This record follows a nanobody, a single-domain antibody fragment, as substitutions are tried against the HicB family antitoxin of a type II toxin-antitoxin system from Peptostreptococcus. In such systems the antitoxin neutralizes a partner toxin. Every structure and every better-or-worse call below is a computed prediction, and no measurement has confirmed any of them.

Target sequence: MLNTPYAIAIKEVEGKYHVHIPDFDIATQVDDVDQAIKMGKHMTQIMMAHYREEGKNLPEPFSTDIKVGDYDAVFSI

Starting binder sequence: QVQLQESGGGLVQAGGSLRLSCAVSGITSPIGRFYWYRQAPGKQRELVAIIVGDDVPIYADSAKGRFTISRDNTKNTVYLQMDNLKPEDTAVYYCNAKQGTDSYWGQGTQVTVSS

The predicted pose of the binder on its target:
Amino acid sequence: MLNTPYAIAIKEVEGKYHVHIPDFDIATQVDDVDQAIKMGKHMTQIMMAHYREEGKNLPEPFSTDIKVGDYDAVFSI
Amino acid sequence: QVQLQESGGGLVQAGGSLRLSCAVSGITSPIGRFYWYRQAPGKQRELVAIIVGDDVPIYADSAKGRFTISRDNTKNTVYLQMDNLKPEDTAVYYCNAKQGTDSYWGQGTQVTVSS
Repeated sequence: MLNTPYAIAIKEVEGKYHVHIPDFDIATQVDDVDQAIKMGKHMTQIMMAHYREEGKNLPEPFSTDIKVGDYDAVFSI
Repeated sequence: QVQLQESGGGLVQAGGSLRLSCAVSGITSPIGRFYWYRQAPGKQRELVAIIVGDDVPIYADSAKGRFTISRDNTKNTVYLQMDNLKPEDTAVYYCNAKQGTDSYWGQGTQVTVSS
């Protein structure tokens, strides 16, 4: 039915790609953009599964307020 | 029964380092997911880091760039290396292991960072 409402934000800094999932306050750093995209999707899925396994409601998304210019790419799955 | 025991906590001055360990015992099959959490007095328990299999580790924003999660499968131990510690890192640190739908928690280890 739905794409996830959670943003995946990527920024290149000094040849590394920082991947941030703001709605879950998690991040990682990888060496190339394809890995960054794959990790962003993976991180979101891990956190959604974690909430389900703990019996917690998923957080309300707030990342619709993320501004262009803070990141090189912002997307969702 | 799977049991987790954290160690390596203590008192450290700001800017210092600590390495936490989480020893896993009683396993009958591989555990694929490990988490570090922390809880300061009066606050909710918060995620610090995640390691899944051999994947690139994942960090909370507050930990990125200063903390490193790793595992040693030969010792069944998960580590949290904490560098450039700040007073706001003061908390009880817990490891959490997930095996299928089962979730296992350690007893916690206290980390206190003085200014």

Residues are numbered sequentially along each chain as shown. In the modelled starting complex, the binder's CDR2 runs beside a target strand. Val56 packs on target Val30, the backbone of Pro57 hydrogen-bonds to Thr28, Ile58 packs among Ile26, Met39 and Met43, and Tyr59 pairs backbone to backbone with Ala27. Toward the helix end, binder Arg33 (CDR1) and Lys98 (CDR3) form salt bridges with target Glu53 and Glu54. Framework residues add to this: Tyr37 meets His50, Leu47 packs on Met47, Asp61 bonds to His20 but sits near the like-charged Asp25, and Lys64 reaches His18 and Ala27.

Each trial changes the best design so far, called the reference. The starting design is the first reference.

### Trial 1: Arg33Tyr and Ile50Thr

When Arg33Tyr and Ile50Thr are introduced together into the reference, predicted binding to the target declines, and the starting design stays as the reference. Arg33, in CDR1, forms a salt bridge with target Glu53; Ile50, in CDR2, lightly touches Ile46 and Met47. The variant's modelled pose is too uncertain to say what the new residues contact. Tyrosine carries no positive charge to offer Glu53, which may contribute, but the trial cannot separate the two substitutions.

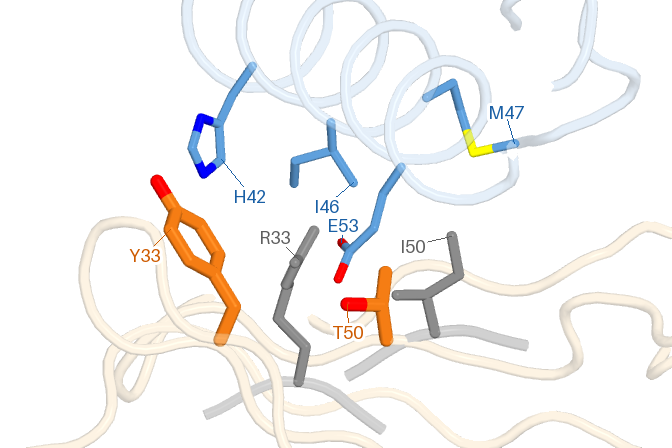
Close-up of Arg33Tyr and Ile50Thr, with the old side chains in gray, the new ones in orange, and target residues His42, Ile46, Met47 and Glu53 in blue. Throughout, dashed lines are the polar contacts of just the one model drawn; a bond that most other predictions lack is treated as absent in the text.

### Trial 2: Val56Ile, Pro57Gly and Lys98Arg

In the variant carrying Val56Ile, Pro57Gly and Lys98Arg, recognition of the target is predicted to be poorer than in the reference, which is kept. Before the change, Val56 packs on target Val30, the Pro57 backbone hydrogen-bonds to Thr28, and Lys98 forms a salt bridge with Glu54. No dependable pose shows what replaces these contacts. Isoleucine is still hydrophobic and arginine still positive, so simple chemistry offers no clear culprit.

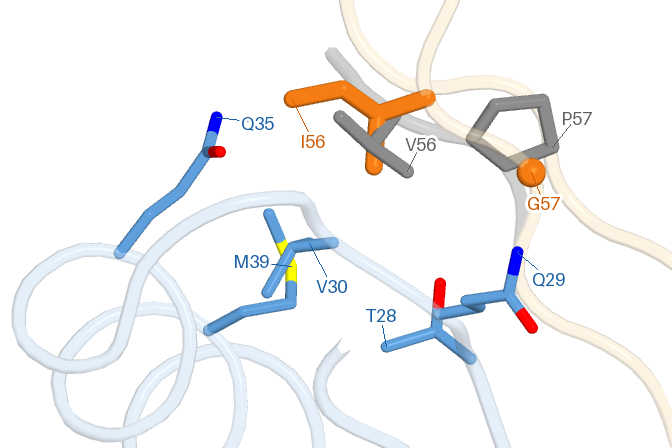
Close-up of Val56Ile and Pro57Gly, with target residues Thr28, Gln29, Val30, Gln35 and Met39.

### Trial 3: Val56Ile

Consider Val56Ile alone, which is predicted to worsen binding; the reference does not change. The CDR2 valine packs on target Val30, and isoleucine is a slightly larger hydrophobic residue. The model does not place the variant reliably, so its contacts remain unknown. The extra bulk may sit awkwardly in this particular design, though nothing in the contacts demonstrates it.

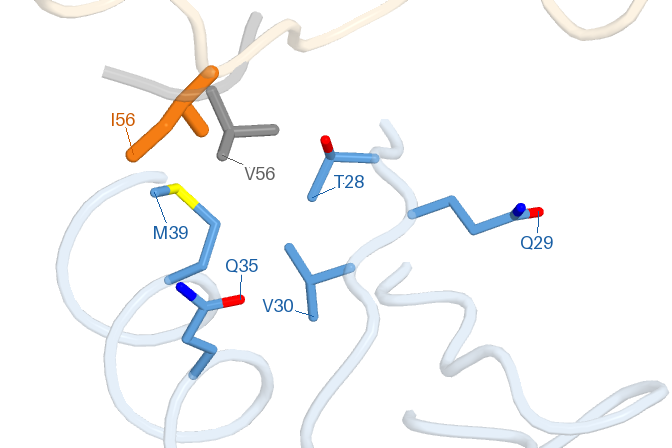
Close-up of Val56Ile, with target residues Thr28, Gln29, Val30, Gln35 and Met39.

### Trial 4: Tyr35Glu, Gly53Pro and Lys98Arg

When Tyr35Glu, Gly53Pro and Lys98Arg enter the reference together, predicted binding improves, and the triple variant becomes the new reference. Tyr35, in CDR1, makes only slight contact with target Ile46 and His50; Glu35 hydrogen-bonds to His50. In CDR3, Lys98 pairs with Glu54, whereas Arg98 forms a salt bridge with Glu53 and a hydrogen bond to His50. Position 53, in CDR2, has no steady target contact either way. Arg33 now packs on Ile46. The added polar and charged contacts plausibly help, but credit cannot be divided among the three substitutions.

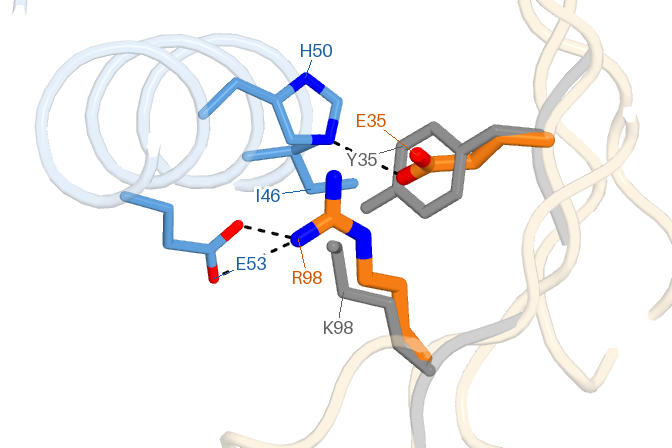
Close-up of Lys98Arg and Tyr35Glu, with the old binder laid onto the new pose and target residues Ile46, His50 and Glu53.

### Trial 5: Ser103Asn

In the Ser103Asn variant, recognition of the target is predicted to be improved over the reference, and the substitution is carried forward. Ser103, in CDR3, has no steady contact with the target, while Asn103 comes just within reach of Glu53. Asparagine's larger polar side chain may suit the neighborhood of that acid, but so faint a contact explains little of the gain.

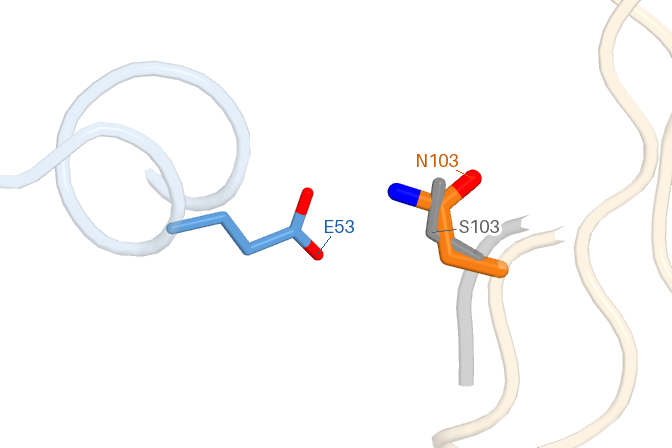
Close-up of Ser103Asn, with target residue Glu53.

### Trial 6: Pro57Thr, Tyr59Ser and Arg98Lys

Consider Pro57Thr, Tyr59Ser and Arg98Lys together, a set predicted to worsen binding greatly; the reference stands. In it, the backbones of Pro57 and Tyr59 hydrogen-bond to target Thr28 and Ala27, and Arg98 engages His50 and Glu53. The variant's own contacts cannot be read with any assurance. Serine removes the aromatic ring at position 59, which may be costly, but the three effects are not separated.

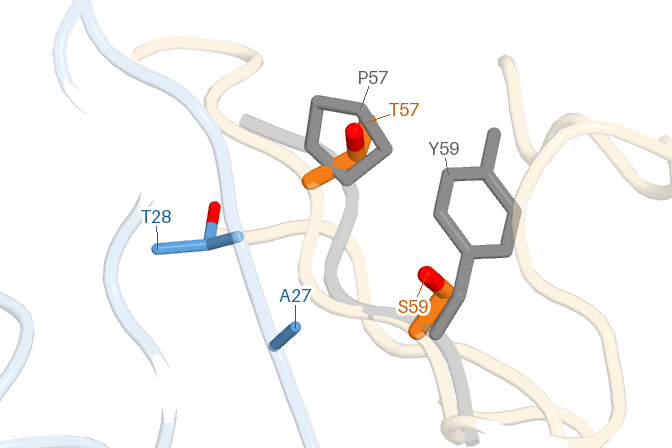
Close-up of Tyr59Ser and Pro57Thr, with target residues Ala27 and Thr28.

### Trial 7: Val56Tyr, Ile58Phe and Tyr59Phe

When Val56Tyr, Ile58Phe and Tyr59Phe are introduced into the reference, predicted binding falls sharply, and the set is dropped. In the reference, Val56 packs on target Met39, Ile58 packs on Ile26, Met39 and Met43, and the Tyr59 backbone pairs with that of Ala27. What the three aromatic residues do instead is not resolved by the model. The larger rings at positions 56 and 58 may be too bulky for this hydrophobic surface, though no single substitution can be blamed.

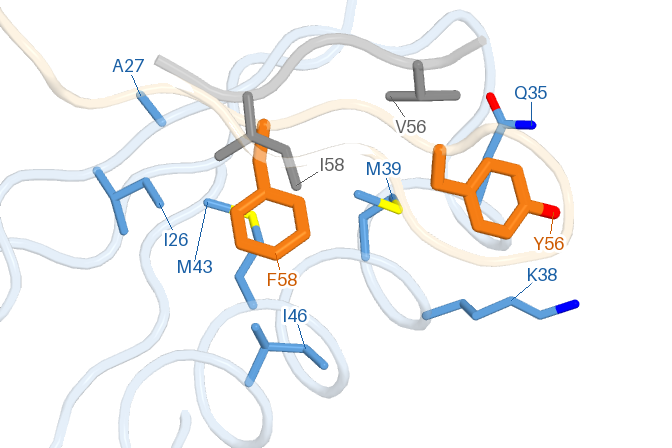
Close-up of Ile58Phe and Val56Tyr, with target residues Ile26, Ala27, Gln35, Lys38, Met39, Met43 and Ile46.

### Trial 8: Ile50Tyr

In the Ile50Tyr variant, recognition of the target is predicted to be far poorer than in the reference, which is retained. Ile50, in CDR2, makes only light contact with target Ile46 and His50. The model gives no trustworthy position for Tyr50. A bulky aromatic ring may not fit where the smaller isoleucine sits, and here the substitution stands alone, so the predicted loss belongs to it.

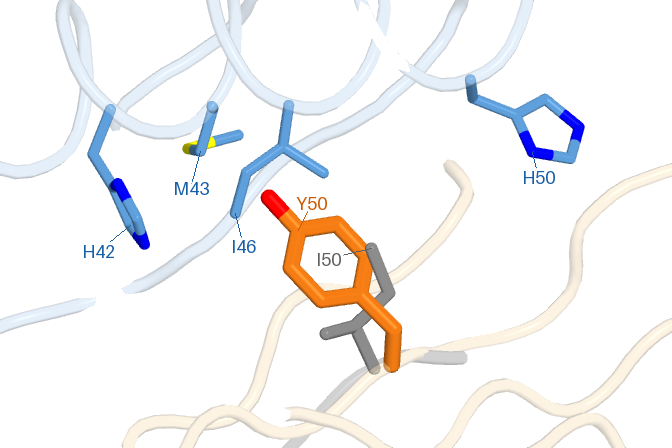
Close-up of Ile50Tyr, with target residues His42, Met43, Ile46 and His50.

### Trial 9: Arg33Pro, Ile58Val and Tyr59Trp

Consider Arg33Pro, Ile58Val and Tyr59Trp, which together are predicted to worsen binding by a wide margin. The reference is unchanged. There, Arg33 packs on target Ile46, Ile58 packs on Ile26, Met39 and Met43, and Tyr59 makes its backbone pairing with Ala27. The replacement contacts are left undetermined. Valine is smaller than isoleucine and may cover less of the hydrophobic surface, but the other two substitutions could matter as much.

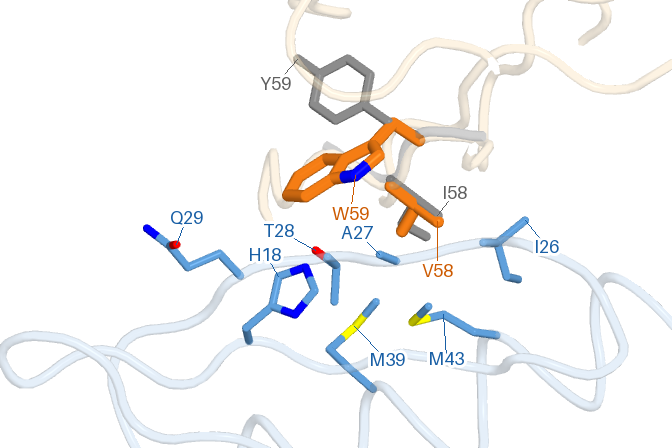
Close-up of Ile58Val and Tyr59Trp, with target residues His18, Ile26, Ala27, Thr28, Gln29, Met39 and Met43.

### Trial 10: Ile50Leu

When Ile50Leu is introduced into the reference, predicted binding declines markedly, and isoleucine stays. Ile50 only grazes target Ile46 and His50, whereas Leu50 packs on Ile46. On contacts alone this looks like a gain, so they do not explain the result. Leucine has the same size and hydrophobic character but branches differently, and the position may be sensitive to side-chain shape.

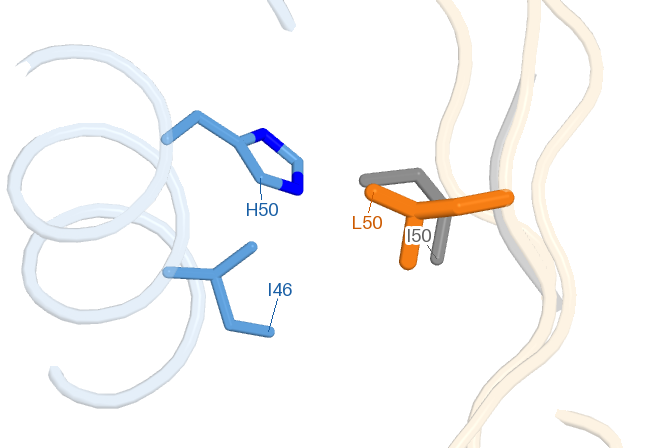
Close-up of Ile50Leu, with target residues Ile46 and His50.

### Trial 11: Phe34Tyr, Val56Ile and Pro57Gly

In the variant with Phe34Tyr, Val56Ile and Pro57Gly, recognition of the target is predicted to be improved over the reference, and all three substitutions are carried forward. Val56 packs on target Met39 alone; Ile56 packs on Val30, Gln35 and Met39. The backbone at position 57 hydrogen-bonds to Thr28 with either residue. Position 34, in CDR1, has no steady target contact before or after. Lys64 gains packing on Ala27, while Tyr37 loses its hydrogen bond to His50. The larger isoleucine may now cover more surface, but the gain belongs to the set.

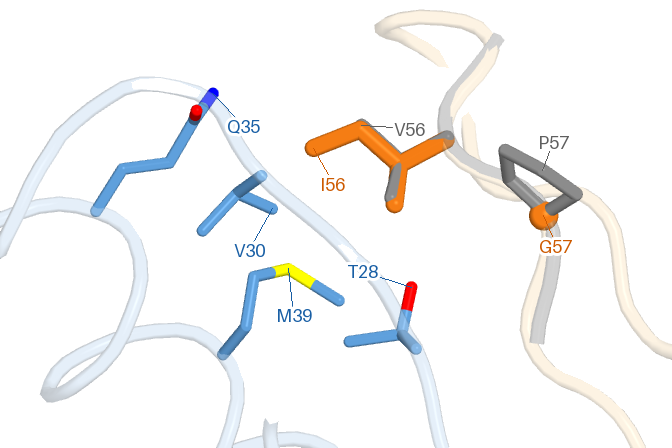
Close-up of Val56Ile and Pro57Gly, with target residues Thr28, Val30, Gln35 and Met39.

### Trial 12: Glu35Ser, Gly57Ser and Arg98Lys

Consider Glu35Ser, Gly57Ser and Arg98Lys, a combination predicted to worsen binding severely; the reference holds. It has Glu35 hydrogen-bonded to target His50, the Gly57 backbone bonded to Thr28, and Arg98 engaging both His50 and Glu53. The variant's pose is too doubtful to show which of these survive. Serine is shorter than glutamate and uncharged, so it may serve His50 less well, although the shared result does not isolate position 35.

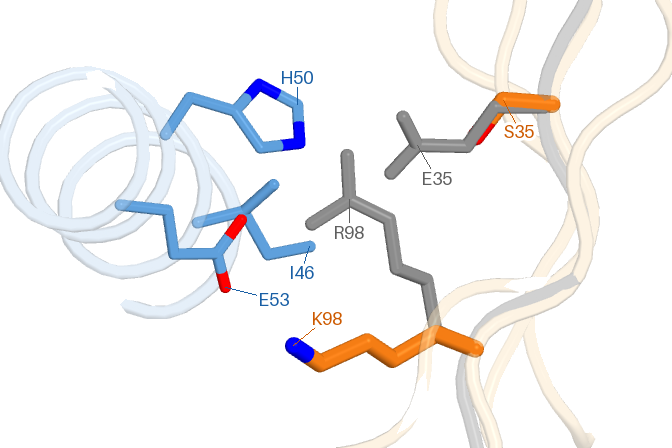
Close-up of Arg98Lys and Glu35Ser, with the variant laid onto the earlier design's pose and target residues Ile46, His50 and Glu53.

### Trial 13: Ile56Thr and Tyr59Phe

When Ile56Thr and Tyr59Phe are introduced into the reference, predicted binding declines, and neither is kept. Ile56 packs on target Val30, Gln35 and Met39; Thr56 keeps only Met39. Phe59 preserves the backbone pairing with Ala27. Threonine is smaller and more polar than isoleucine, which fits the reduced packing and may account for part of the loss. A contribution from Tyr59Phe cannot be excluded.

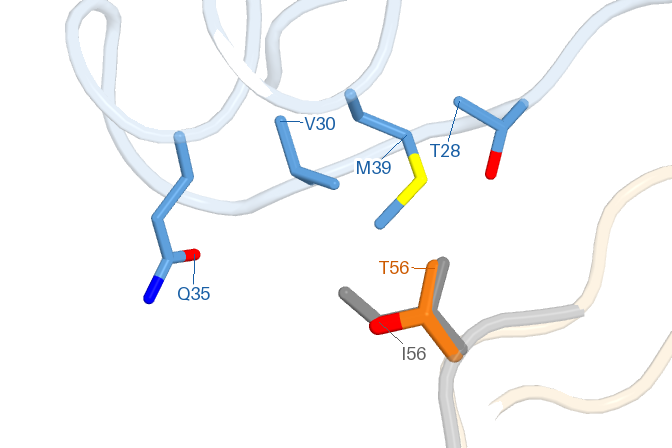
Close-up of Ile56Thr, with target residues Thr28, Val30, Gln35 and Met39.

### Trial 14: Thr28Ser and Gly32Asp

In the variant with Thr28Ser and Gly32Asp, recognition of the target is predicted to be improved over the reference, and the pair is carried forward. Both substitutions are in the binder's CDR1; its Thr28 is distinct from the target's Thr28. Neither position has a steady target contact before or after, so the contacts do not explain the gain. Any effect may be indirect, and the two contributions remain unseparated.

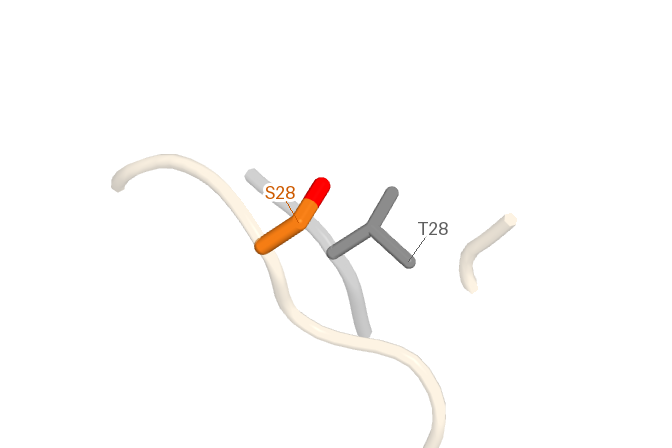
Close-up of the binder's Thr28Ser, with no target residue close enough to be drawn.

### Trial 15: Glu35Tyr, Gln99Glu and Thr101Ser

Consider Glu35Tyr, Gln99Glu and Thr101Ser, which together are predicted to worsen binding strongly, leaving the reference in place. Glu35 hydrogen-bonds to target His50, but Tyr35 only brushes Ile46. Positions 99 and 101, in CDR3, have no steady target contact in either design. Around His50, packing by Tyr37 replaces packing by Leu47. Loss of the polar Glu35 contact is a plausible factor, though not an isolated one.

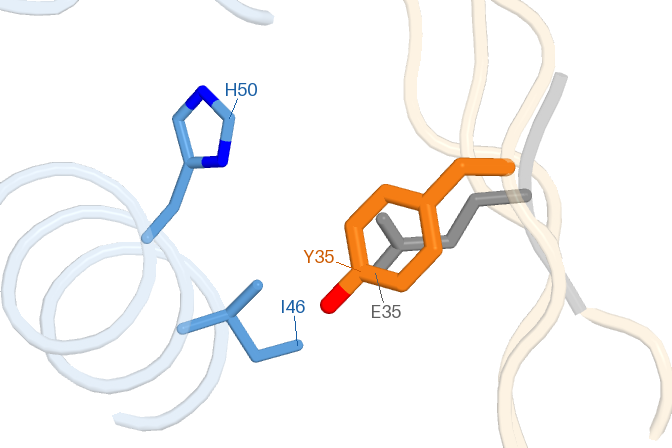
Close-up of Glu35Tyr, with target residues Ile46 and His50.

### Trial 16: Arg33Lys and Arg98Glu

When Arg33Lys and Arg98Glu are introduced into the reference, predicted binding declines, and both arginines remain. Lys33 still packs on target Ile46, as Arg33 does. Arg98 hydrogen-bonds to His50 and forms a salt bridge with Glu53; Glu98 instead places a second negative charge near Glu53. Leu47 also loses its packing on His50. Charge repulsion is the likeliest reason for the decline, although Arg33Lys is not tested separately.

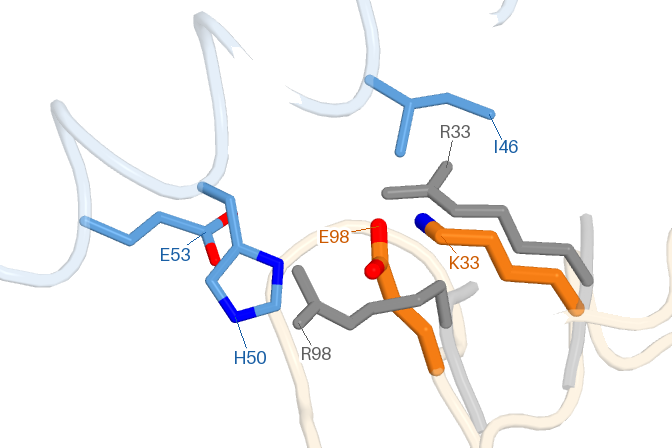
Close-up of Arg33Lys and Arg98Glu, with target residues Ile46, His50 and Glu53.

### Trial 17: Ile50Leu and Tyr59Asp

In the variant with Ile50Leu and Tyr59Asp, recognition of the target is predicted to be far poorer than in the reference, which remains in use. Ile50 lightly touches target Ile46 and His50, and the Tyr59 backbone pairs with Ala27. The model leaves the new arrangement unsettled. Asp59 replaces an aromatic side chain with a small, charged one, which may suit this site badly, but Leu50 could be equally responsible.

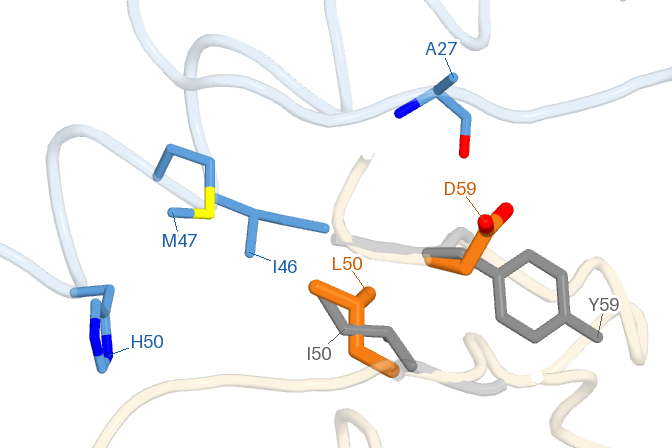
Close-up of Tyr59Asp and Ile50Leu, with target residues Ala27, Ile46, Met47 and His50.

### Trial 18: Tyr59Lys

Consider Tyr59Lys alone, which is predicted to worsen binding, so the reference keeps its tyrosine. Lys59 retains the backbone pairing with target Ala27, so that bond cannot account for the loss. Elsewhere, Val52 gains packing on Met39 while Asp61 loses its hydrogen bond to His20. Replacing an aromatic ring with a flexible, charged chain may disturb the surroundings, but the contacts give only a partial account.

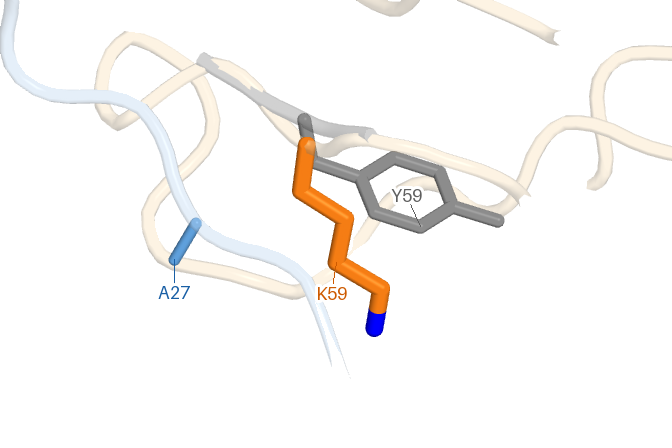
Close-up of Tyr59Lys, with target residue Ala27.

### The final design and what the target wants

The best design overall is the variant from trial 14, predicted to bind far better than the starting design. Its modelled interface carries only moderate confidence.

Final binder sequence: QVQLQESGGGLVQAGGSLRLSCAVSGISSPIDRYEWYRQAPGKQRELVAIIVPDDIGIYADSAKGRFTISRDNTKNTVYLQMDNLKPEDTAVYYCNARQGTDNYWGQGTQVTVSS

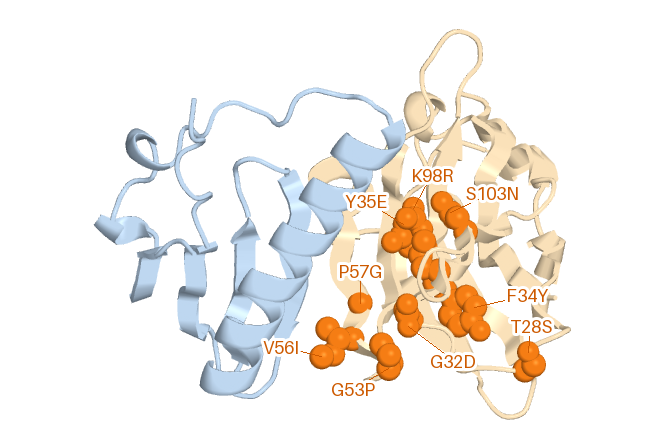
The whole final complex, with the target in pale blue, the binder in pale orange, and the side chains that differ from the start shown as orange spheres.

The predictions favor a binder that lays CDR2 along the target's strand and nearby helix while placing matched charges near Glu53. At position 58, isoleucine packs on Ile26, Met39 and Met43; groups containing phenylalanine or valine there fare far worse, though neither is tested alone. Position 50 gives a firmer lesson: isoleucine is favored, and tyrosine or leucine alone brings a large predicted loss.

Position 56 wants a hydrophobic side chain, but context matters. Isoleucine is unfavorable alone in the starting design, yet belongs to a favorable set later. Position 57 supplies a backbone hydrogen bond to Thr28; glycine appears in both a losing and a winning set, while sets with threonine or serine do badly. Tyrosine is the safest choice at 59, since lysine alone weakens predicted binding even with the backbone pairing intact.

Near His50 and Glu53, the favored pairing is glutamate at 35 and arginine at 98. An acid at 98 is best avoided because it faces Glu53. Arginine at 33 also looks worth keeping, though its replacements are always tested in company. Asparagine at 103 helps on its own in the predictions, for reasons the contacts barely show.

Leu47, Asp61 and Lys64 also contribute modelled contacts but are never varied, so their preferences remain open. More generally, an added contact does not guarantee a better prediction, and a substitution that fails in one setting may merit another trial in a different one.